The target is subunit IIA of a bacterial PTS lactose/cellobiose transporter, part of a sugar uptake system. The site is a helical surface where methionines and leucines lie among histidines and charged residues.

Target sequence: MNSPEYLEAIMGLIMYGGEAKGFASQAIRAAKEGRIDEAEQLLQDATASLNIAHKSQTQLLAKEASGESVELSLLMVHGQDHLMNALTFIDLAKEFVDLYKQIG

Starting nanobody, numbered sequentially rather than by an antibody scheme: DVQLVESGGGLVQPGGSLRLSCAASGFDLDDYAMGWFRQAPGKEREFIGAIFWELGKPYYAVSEKGRFTISRDNSKNTLYLQMNSLRPEDTAVYYCAAASLWGNTWLEENIDYWGQGTLVTVSS

Predicted structure:
């Protein structure tokens, strides 16, 4: 059974991980259209969202590090997927923005 | 049949306040996040914030500066956006949106339901 704190942590992962990926996607689009300054701002926004999402992961990791069992649920796995997906996507988006800067 | 119906848009002076409403029907809101986006002329749709219906806690875009408050009335299936200290840059069409907890809720292609939008104009 999910406690309110557990649900809040999962929702933080979903919300801010998704927001981070959204900003990164917009950054790639902006760079593709030649708006490099806008793309770089969007990458900063993406990183800010990722940092907020990371707070939720830190809460869950602290429980496991203390030896407390963290209950696994599909919703929690879904939340972690959002965080990890956003992290990787931001790294790739930075490379795409750099590429568009170089070829533009 | 799912419907999201926004209301409350209009003309407001800089520094003013406006409250938008979104009445939801045709689905079980408990498994959804409901939220607000806006689209200024010539710009992409921008996420403002959302509320997980069951939890009732609002989450705001990282760029939000604390002028907007999202709330819900569970008895009326209605989402609200209270906007204060409005500026000309807030002029946009404001959209209500709903997305399943299992989707990527903040990418436009992952939104399950959209409202028609309500125009907010901030002008002296």
């Amino acid at each position: 059974m999910n406690s309110p704190e557990y649900l809040e942590a999962i929702m933080g992962l979903i919300m801010y991980g998704g927001e981070a990926k959204g900003f990164a996607s917009q950054a790639i689009r902006a760079a593709k259209e030649g708006r490099i300054d806008e793309a770089e701002q969007l990458l900063q926004d993406a990183t800010a969202s990722l940092n907020i999402a990371h707070k939720s992961q830190t809460q869950l990791l602290a429980k496991e590090a203390s030896g407390e069992s963290v209950e696994l649920s599909l919703l929690m796995v879904h939340g972690q997927d959002h965080l990890m997906n956003a992290l990787t996507f931001i790294d790739l988006a930075k490379e795409f923005v750099d590429l568009y800067k170089q070829i533009g | 049949d799912v419907q999201l119906v926004e209301s409350g848009g209009g003309l407001v002076q800089p520094g003013g306040s406006l409250r938008l409403s979104c009445a939801a029907s045709g689905f079980d809101l408990d498994d959804y996040a409901m939220g607000w986006f806006r689209q200024a002329p010539g710009k992409e749709r921008e996420f403002i914030g959302a509320i997980f219906w069951e939890l009732g806690k609002p989450y705001y875009a990282v760029s939000e500066k604390g002028r907007f408050t999202i709330s819900r009335d569970n008895s009326k299936n209605t989402l609200y956006l209270q906007m204060n200290s409005l500026r000309p840059e807030d002029t946009a069409v404001y959209y209500c949106a709903a997305a399943s907890l299992w989707g990527n809720t903040w990418l436009e292609e992952n939104i399950d339901y959209w409202g028609q939008g309500t125009l907010v104009t901030v002008s002296s």

The binder's CDR2 loop covers target M11 and M15, its CDR3 loop reaches target K21, L74, L75, H78 and H82, and its framework meets target E19. All structures and effects on binding described here are computed, not measured.

Problem: What happens when the starting design takes two CDR3 changes, L to I at position 101 and N to D at position 104?

Solution: The pair is expected to enhance affinity and is carried forward. Binder N104 only grazes target K21 and H82, whereas the negatively charged D104 rests against K21 and forms a salt bridge. Binder I101 keeps the backbone hydrogen bond to target H78 and adds nonpolar contact with M11. Either change could account for the gain.

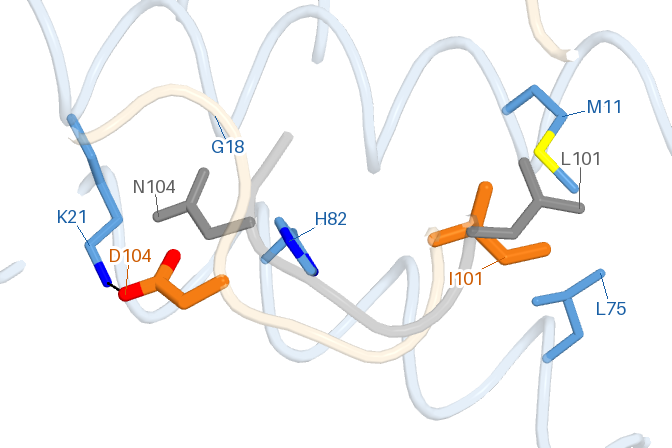
L to I at position 101 and N to D at position 104, with old side chains gray, new ones orange, and target residues, including M11 and K21, blue. Here and below, any dashes link polar atoms that lie close in one sampled model; the discussion ignores those that don't recur across predictions.

Problem: How does the best design so far respond to I to L at position 101 and D to W at position 104?

Solution: It becomes a poorer predicted binder, so I101 and D104 stay. Leucine makes the same contacts as isoleucine here. Tryptophan trades the salt bridge for packing against target I14 and M15, while binder G103 loses its hydrogen bond to target H82 and binder L107 leaves target K21. The added nonpolar contact apparently cannot repay these losses.

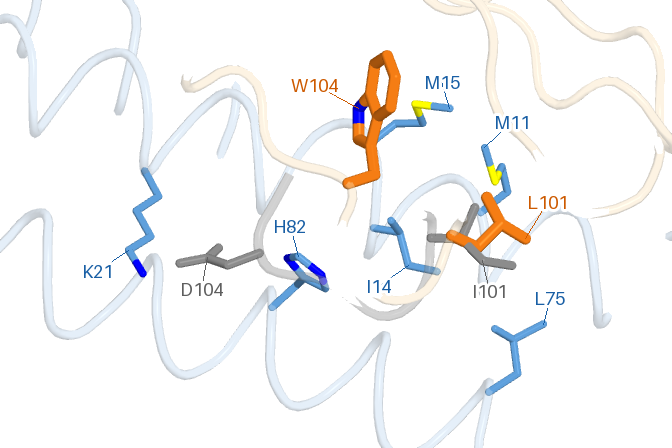
I to L at position 101 and D to W at position 104, near target M11, I14, M15 and K21.

Problem: What follows from W to F at position 102 and G to E at position 103, both in CDR3?

Solution: This step is expected to reduce affinity and is set aside. Binder W102 lies against target L74, L75 and H78, but the smaller phenylalanine only brushes H78. Glutamate loses the backbone hydrogen bond that glycine makes to target H82, perhaps because that bond needs glycine's flexibility.

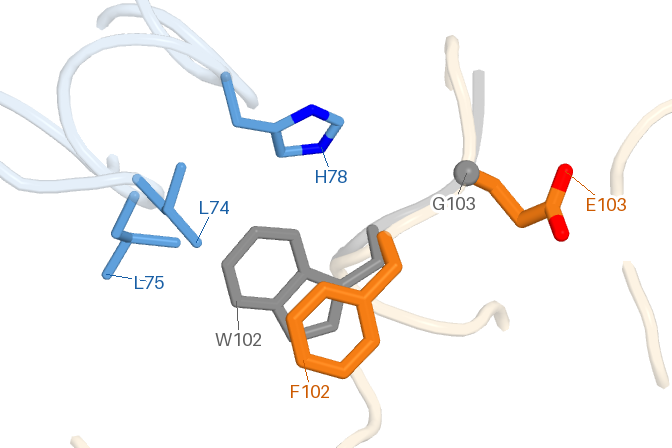
W to F at position 102 and G to E at position 103, beside target L74, L75 and H78.

Problem: What about F to W at position 52, W to M at position 102 and T to V at position 105?

Solution: The result is a poorer predicted binder and is not kept. In CDR2, W52 adds target L75 to its contact with M11, and in CDR3, V105 settles against target I14. However, methionine only skims the patch that binder W102 covers, and binder Y60 loses its backbone hydrogen bond to target Y16. These losses seem to outweigh the new packing.

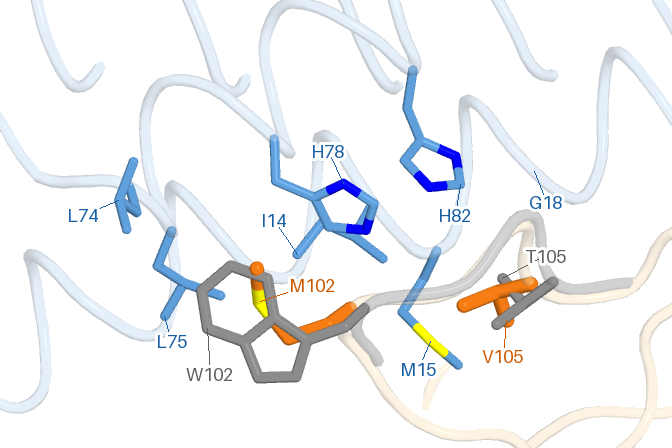
W to M at position 102 and T to V at position 105, with target I14, L74, L75 and H78.

Problem: How does CDR3 fare with W to M at position 102, D to W at position 104 and L to N at position 107?

Solution: Predicted affinity falls sharply, and the changes are dropped. The variant cannot be placed reliably, so its contacts are unknown. It gives up the ring against target L74, L75 and H78, along with the acid and leucine that meet target K21, which plausibly weakens both regions.

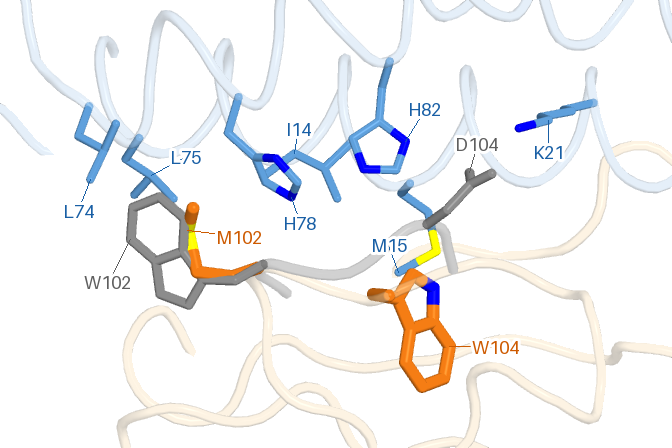
W to M at position 102 and D to W at position 104, with target K21, L74, L75 and H78.

Problem: What does I to H at position 101 do alone?

Solution: It gives a far poorer predicted binder, so isoleucine stays. Binder I101 touches target M11 and hydrogen bonds through its backbone to H78. No dependable arrangement emerges with histidine, whose polar ring may suit this spot less than the aliphatic isoleucine or leucine.

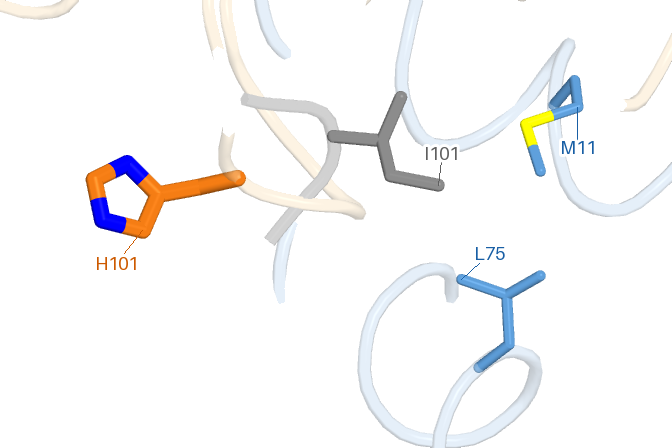
I to H at position 101, laid onto the earlier design's pose beside target M11 and L75.

Problem: What is the effect of A to R at position 99, L to M at position 107 and E to R at position 108?

Solution: These CDR3 changes are expected to enhance affinity, and all enter the best design so far. Unlike alanine, R99 lightly touches target I14 and H82. Binder residue 107 shifts from target K21 to G22 and S25, while residue 108 has no lasting contact before or after. Elsewhere, binder L55 gains packing against target M11, and binder T105 against target K21 and G22. The loops may sit better overall, though no single change can be credited.

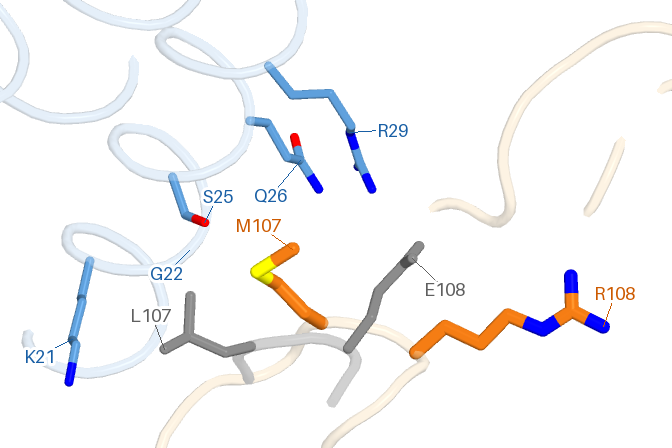
L to M at position 107 and E to R at position 108, near target K21, G22, S25 and R29.

Problem: Where do F to W at position 52, W to L at position 102 and E to D at position 109 lead?

Solution: They are expected to reduce affinity greatly and are discarded. Beforehand, binder F52 covers target M11, I14 and M15, binder W102 covers the target's leucine pair, and binder E109 in CDR3 forms a salt bridge with target R29. The new geometry is uncertain, but resizing all three side chains may spoil their fit.

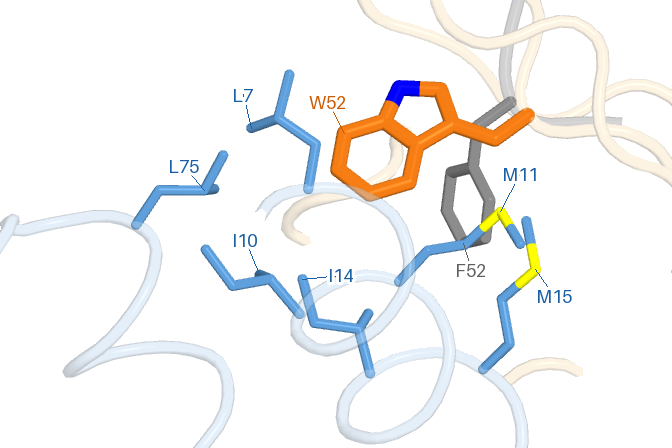
F to W at position 52, among target M11, I14, M15 and L75.

Problem: What if CDR2 takes F to L at position 52, L to V at position 55 and K to I at position 57?

Solution: This is a much poorer predicted binder, and CDR2 stays as it is. No trustworthy complex emerges. Smaller side chains at 52 and 55 would probably cover less of the target helix from L7 to M15, and isoleucine cannot replace the salt bridge from binder K57 to target E8.

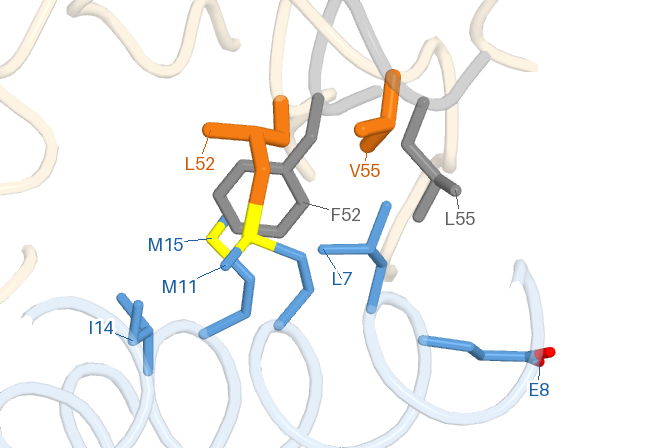
F to L at position 52 and L to V at position 55, facing target L7, E8, M11 and M15.

Problem: How does M to L at position 107 compare with the best design so far?

Solution: It is a better predicted binder, and leucine is carried forward. The side chain still lies over target G22 but meets Q26 instead of S25. Branched leucine may fit the flat surface around this glycine better than flexible methionine. The gain comes even though binder E109 loses its salt bridge to target R29.

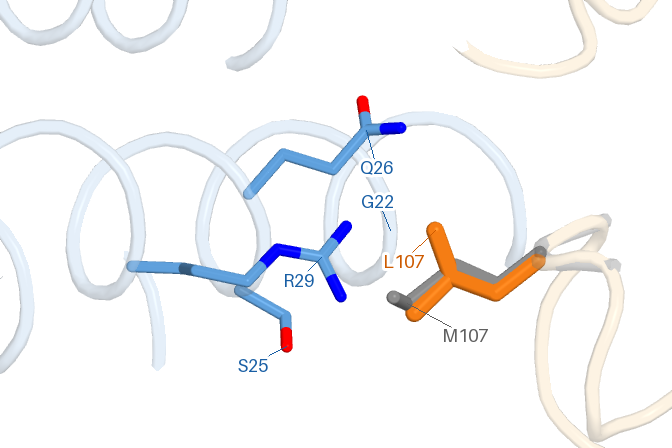
M to L at position 107, with target G22, S25, Q26 and R29.

Problem: What comes of I to V at position 101, G to N at position 103 and L to H at position 107?

Solution: A large drop in affinity is expected, so none is retained. Binder I101 and G103 normally make backbone hydrogen bonds to target H78 and H82, and binder L107 covers target G22. The variant's placement is unresolved, but asparagine might strain the loop, and histidine brings polarity to a packing position.

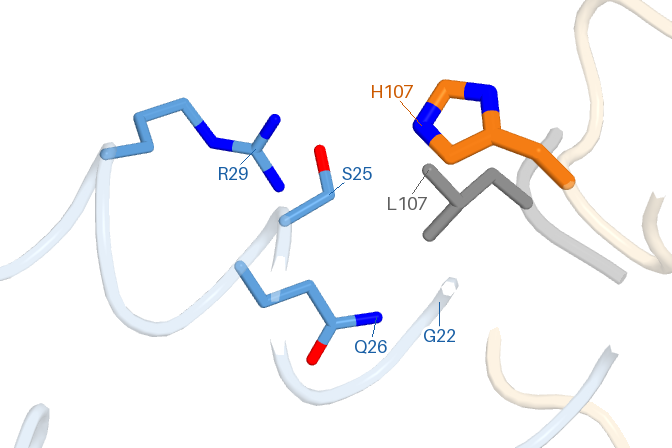
L to H at position 107, beside target G22, S25, Q26 and R29.

Problem: How do F to Y at position 52, W to M at position 106 and L to S at position 107 fare?

Solution: They yield a far poorer predicted binder and are left behind. In CDR3, W106 rests on target M15 and E19 and hydrogen bonds to the M15 backbone. Methionine's side chain cannot donate such a bond, serine offers less surface than leucine, and tyrosine adds a hydroxyl near a nonpolar patch. Without a reliable structure, each is only a possible cause.

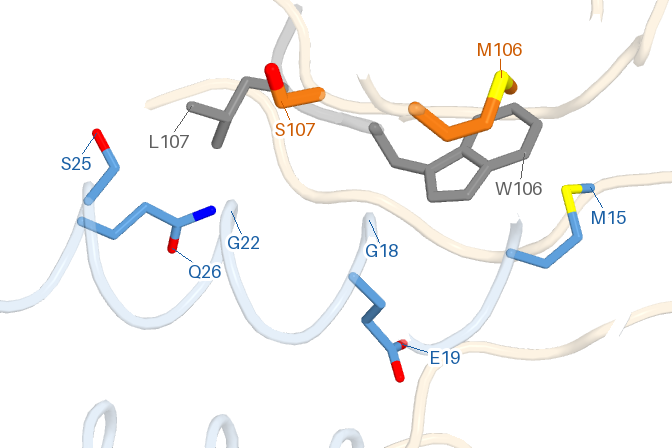
W to M at position 106 and L to S at position 107, near target M15, E19, G22 and Q26.

Problem: What does R to Q at position 99 do?

Solution: It is expected to reduce affinity greatly, so arginine remains. Binder R99 only brushes target I14, and glutamine makes no stable contact. Binder F47 gains packing against target E19, but binder L55, D104 and T105 lose theirs against target M11, K21 and G22, respectively. Arginine's own contact does not explain so large an effect, which suggests an indirect role.

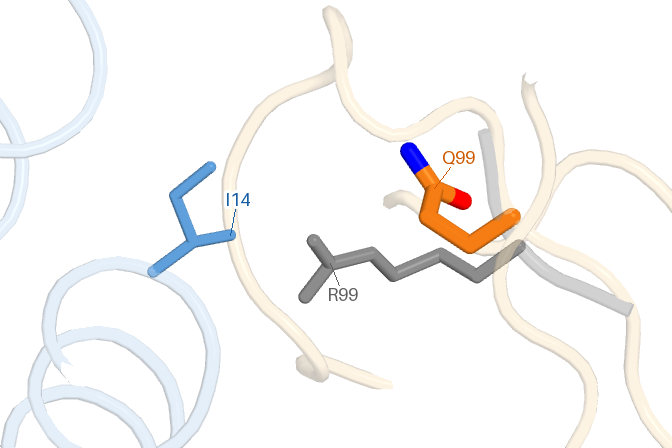
R to Q at position 99, with target I14.

Problem: What results from F to D at position 52 with T to R at position 105?

Solution: Predicted binding is much weaker, and the pair is dropped. The binder finds no well-defined position. Aspartate would put a charge against the nonpolar target M11, I14 and M15, while arginine may be too long or too positive for threonine's place beside target K21 and G22.

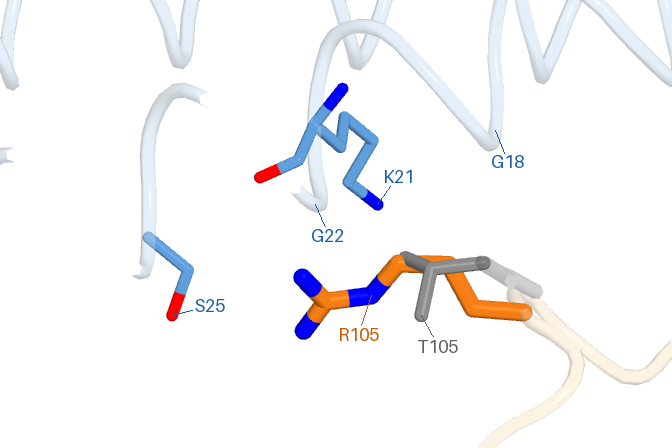
T to R at position 105, near target G18, K21, G22 and S25.

Problem: How does the design respond to R to I at position 99?

Solution: It is a far poorer predicted binder, and R99 is kept. Isoleucine loses the light touch on target I14. Binder F47 again gains target E19, but binder D104 and T105 lose packing against target K21 and G22, and binder W106 loses its hydrogen bond to target M15. Similar losses with polar and nonpolar replacements suggest that arginine helps hold CDR3 in shape.

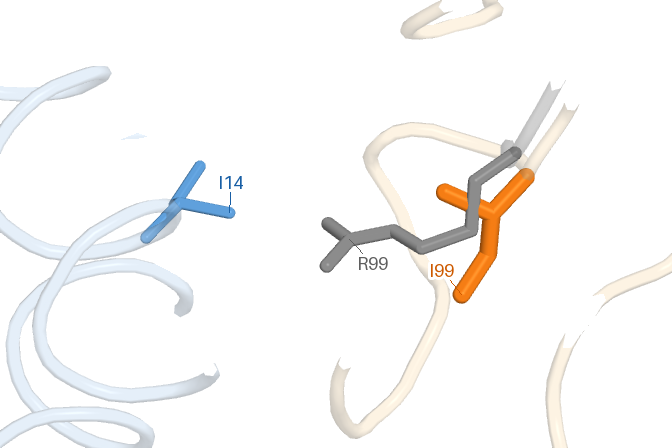
R to I at position 99, with target I14.

Problem: What happens with K to M at position 57, W to L at position 102 and T to S at position 105?

Solution: This step is expected to reduce affinity steeply and is not adopted. Its contacts cannot be assigned with confidence. Likely costs are the lost charge opposite target E8, the missing ring over target L74, L75 and H78, and thinner packing against target K21 and G22.

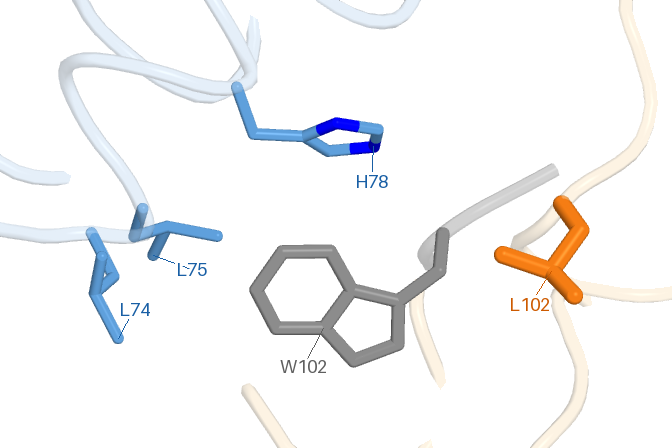
W to L at position 102, beside target L74, L75 and H78.

The best design overall carries A to R at position 99, L to I at position 101, N to D at position 104 and E to R at position 108. It is a far better predicted binder than the start, with moderate confidence in its modelled interface.

Final sequence: DVQLVESGGGLVQPGGSLRLSCAASGFDLDDYAMGWFRQAPGKEREFIGAIFWELGKPYYAVSEKGRFTISRDNSKNTLYLQMNSLRPEDTAVYYCAARSIWGDTWLRENIDYWGQGTLVTVSS

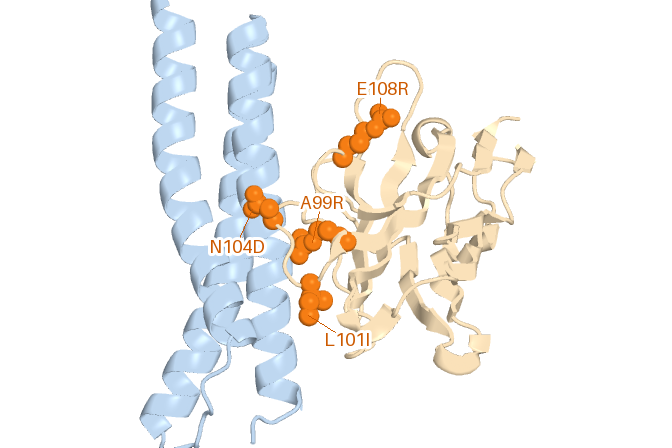
The whole final complex, with the target pale blue, the binder pale orange and side chains that differ from the start as orange spheres.

Against this target, the predictions favor aromatic side chains over the nonpolar patches: binder F52, Y59 and W106 around target M11 and M15, and binder W102 on target L74, L75 and H78. They also favor paired charges, with binder K57 opposite target E8 and binder D104 opposite target K21. CDR3 does best with an aliphatic residue at 101 and glycine at 103, whose backbones meet the target's histidines, plus T105 and L107 over target G22 and arginine at 99 despite its slight contact.

Single changes support the preferences at binder positions 99, 101 and 107, while the rest come from combined changes or modelled contacts. On that evidence, the predictions favor designs that avoid shrinking the aromatics, removing the charges at 57 and 104, replacing R99, or putting polar side chains at 52, 101 and 107.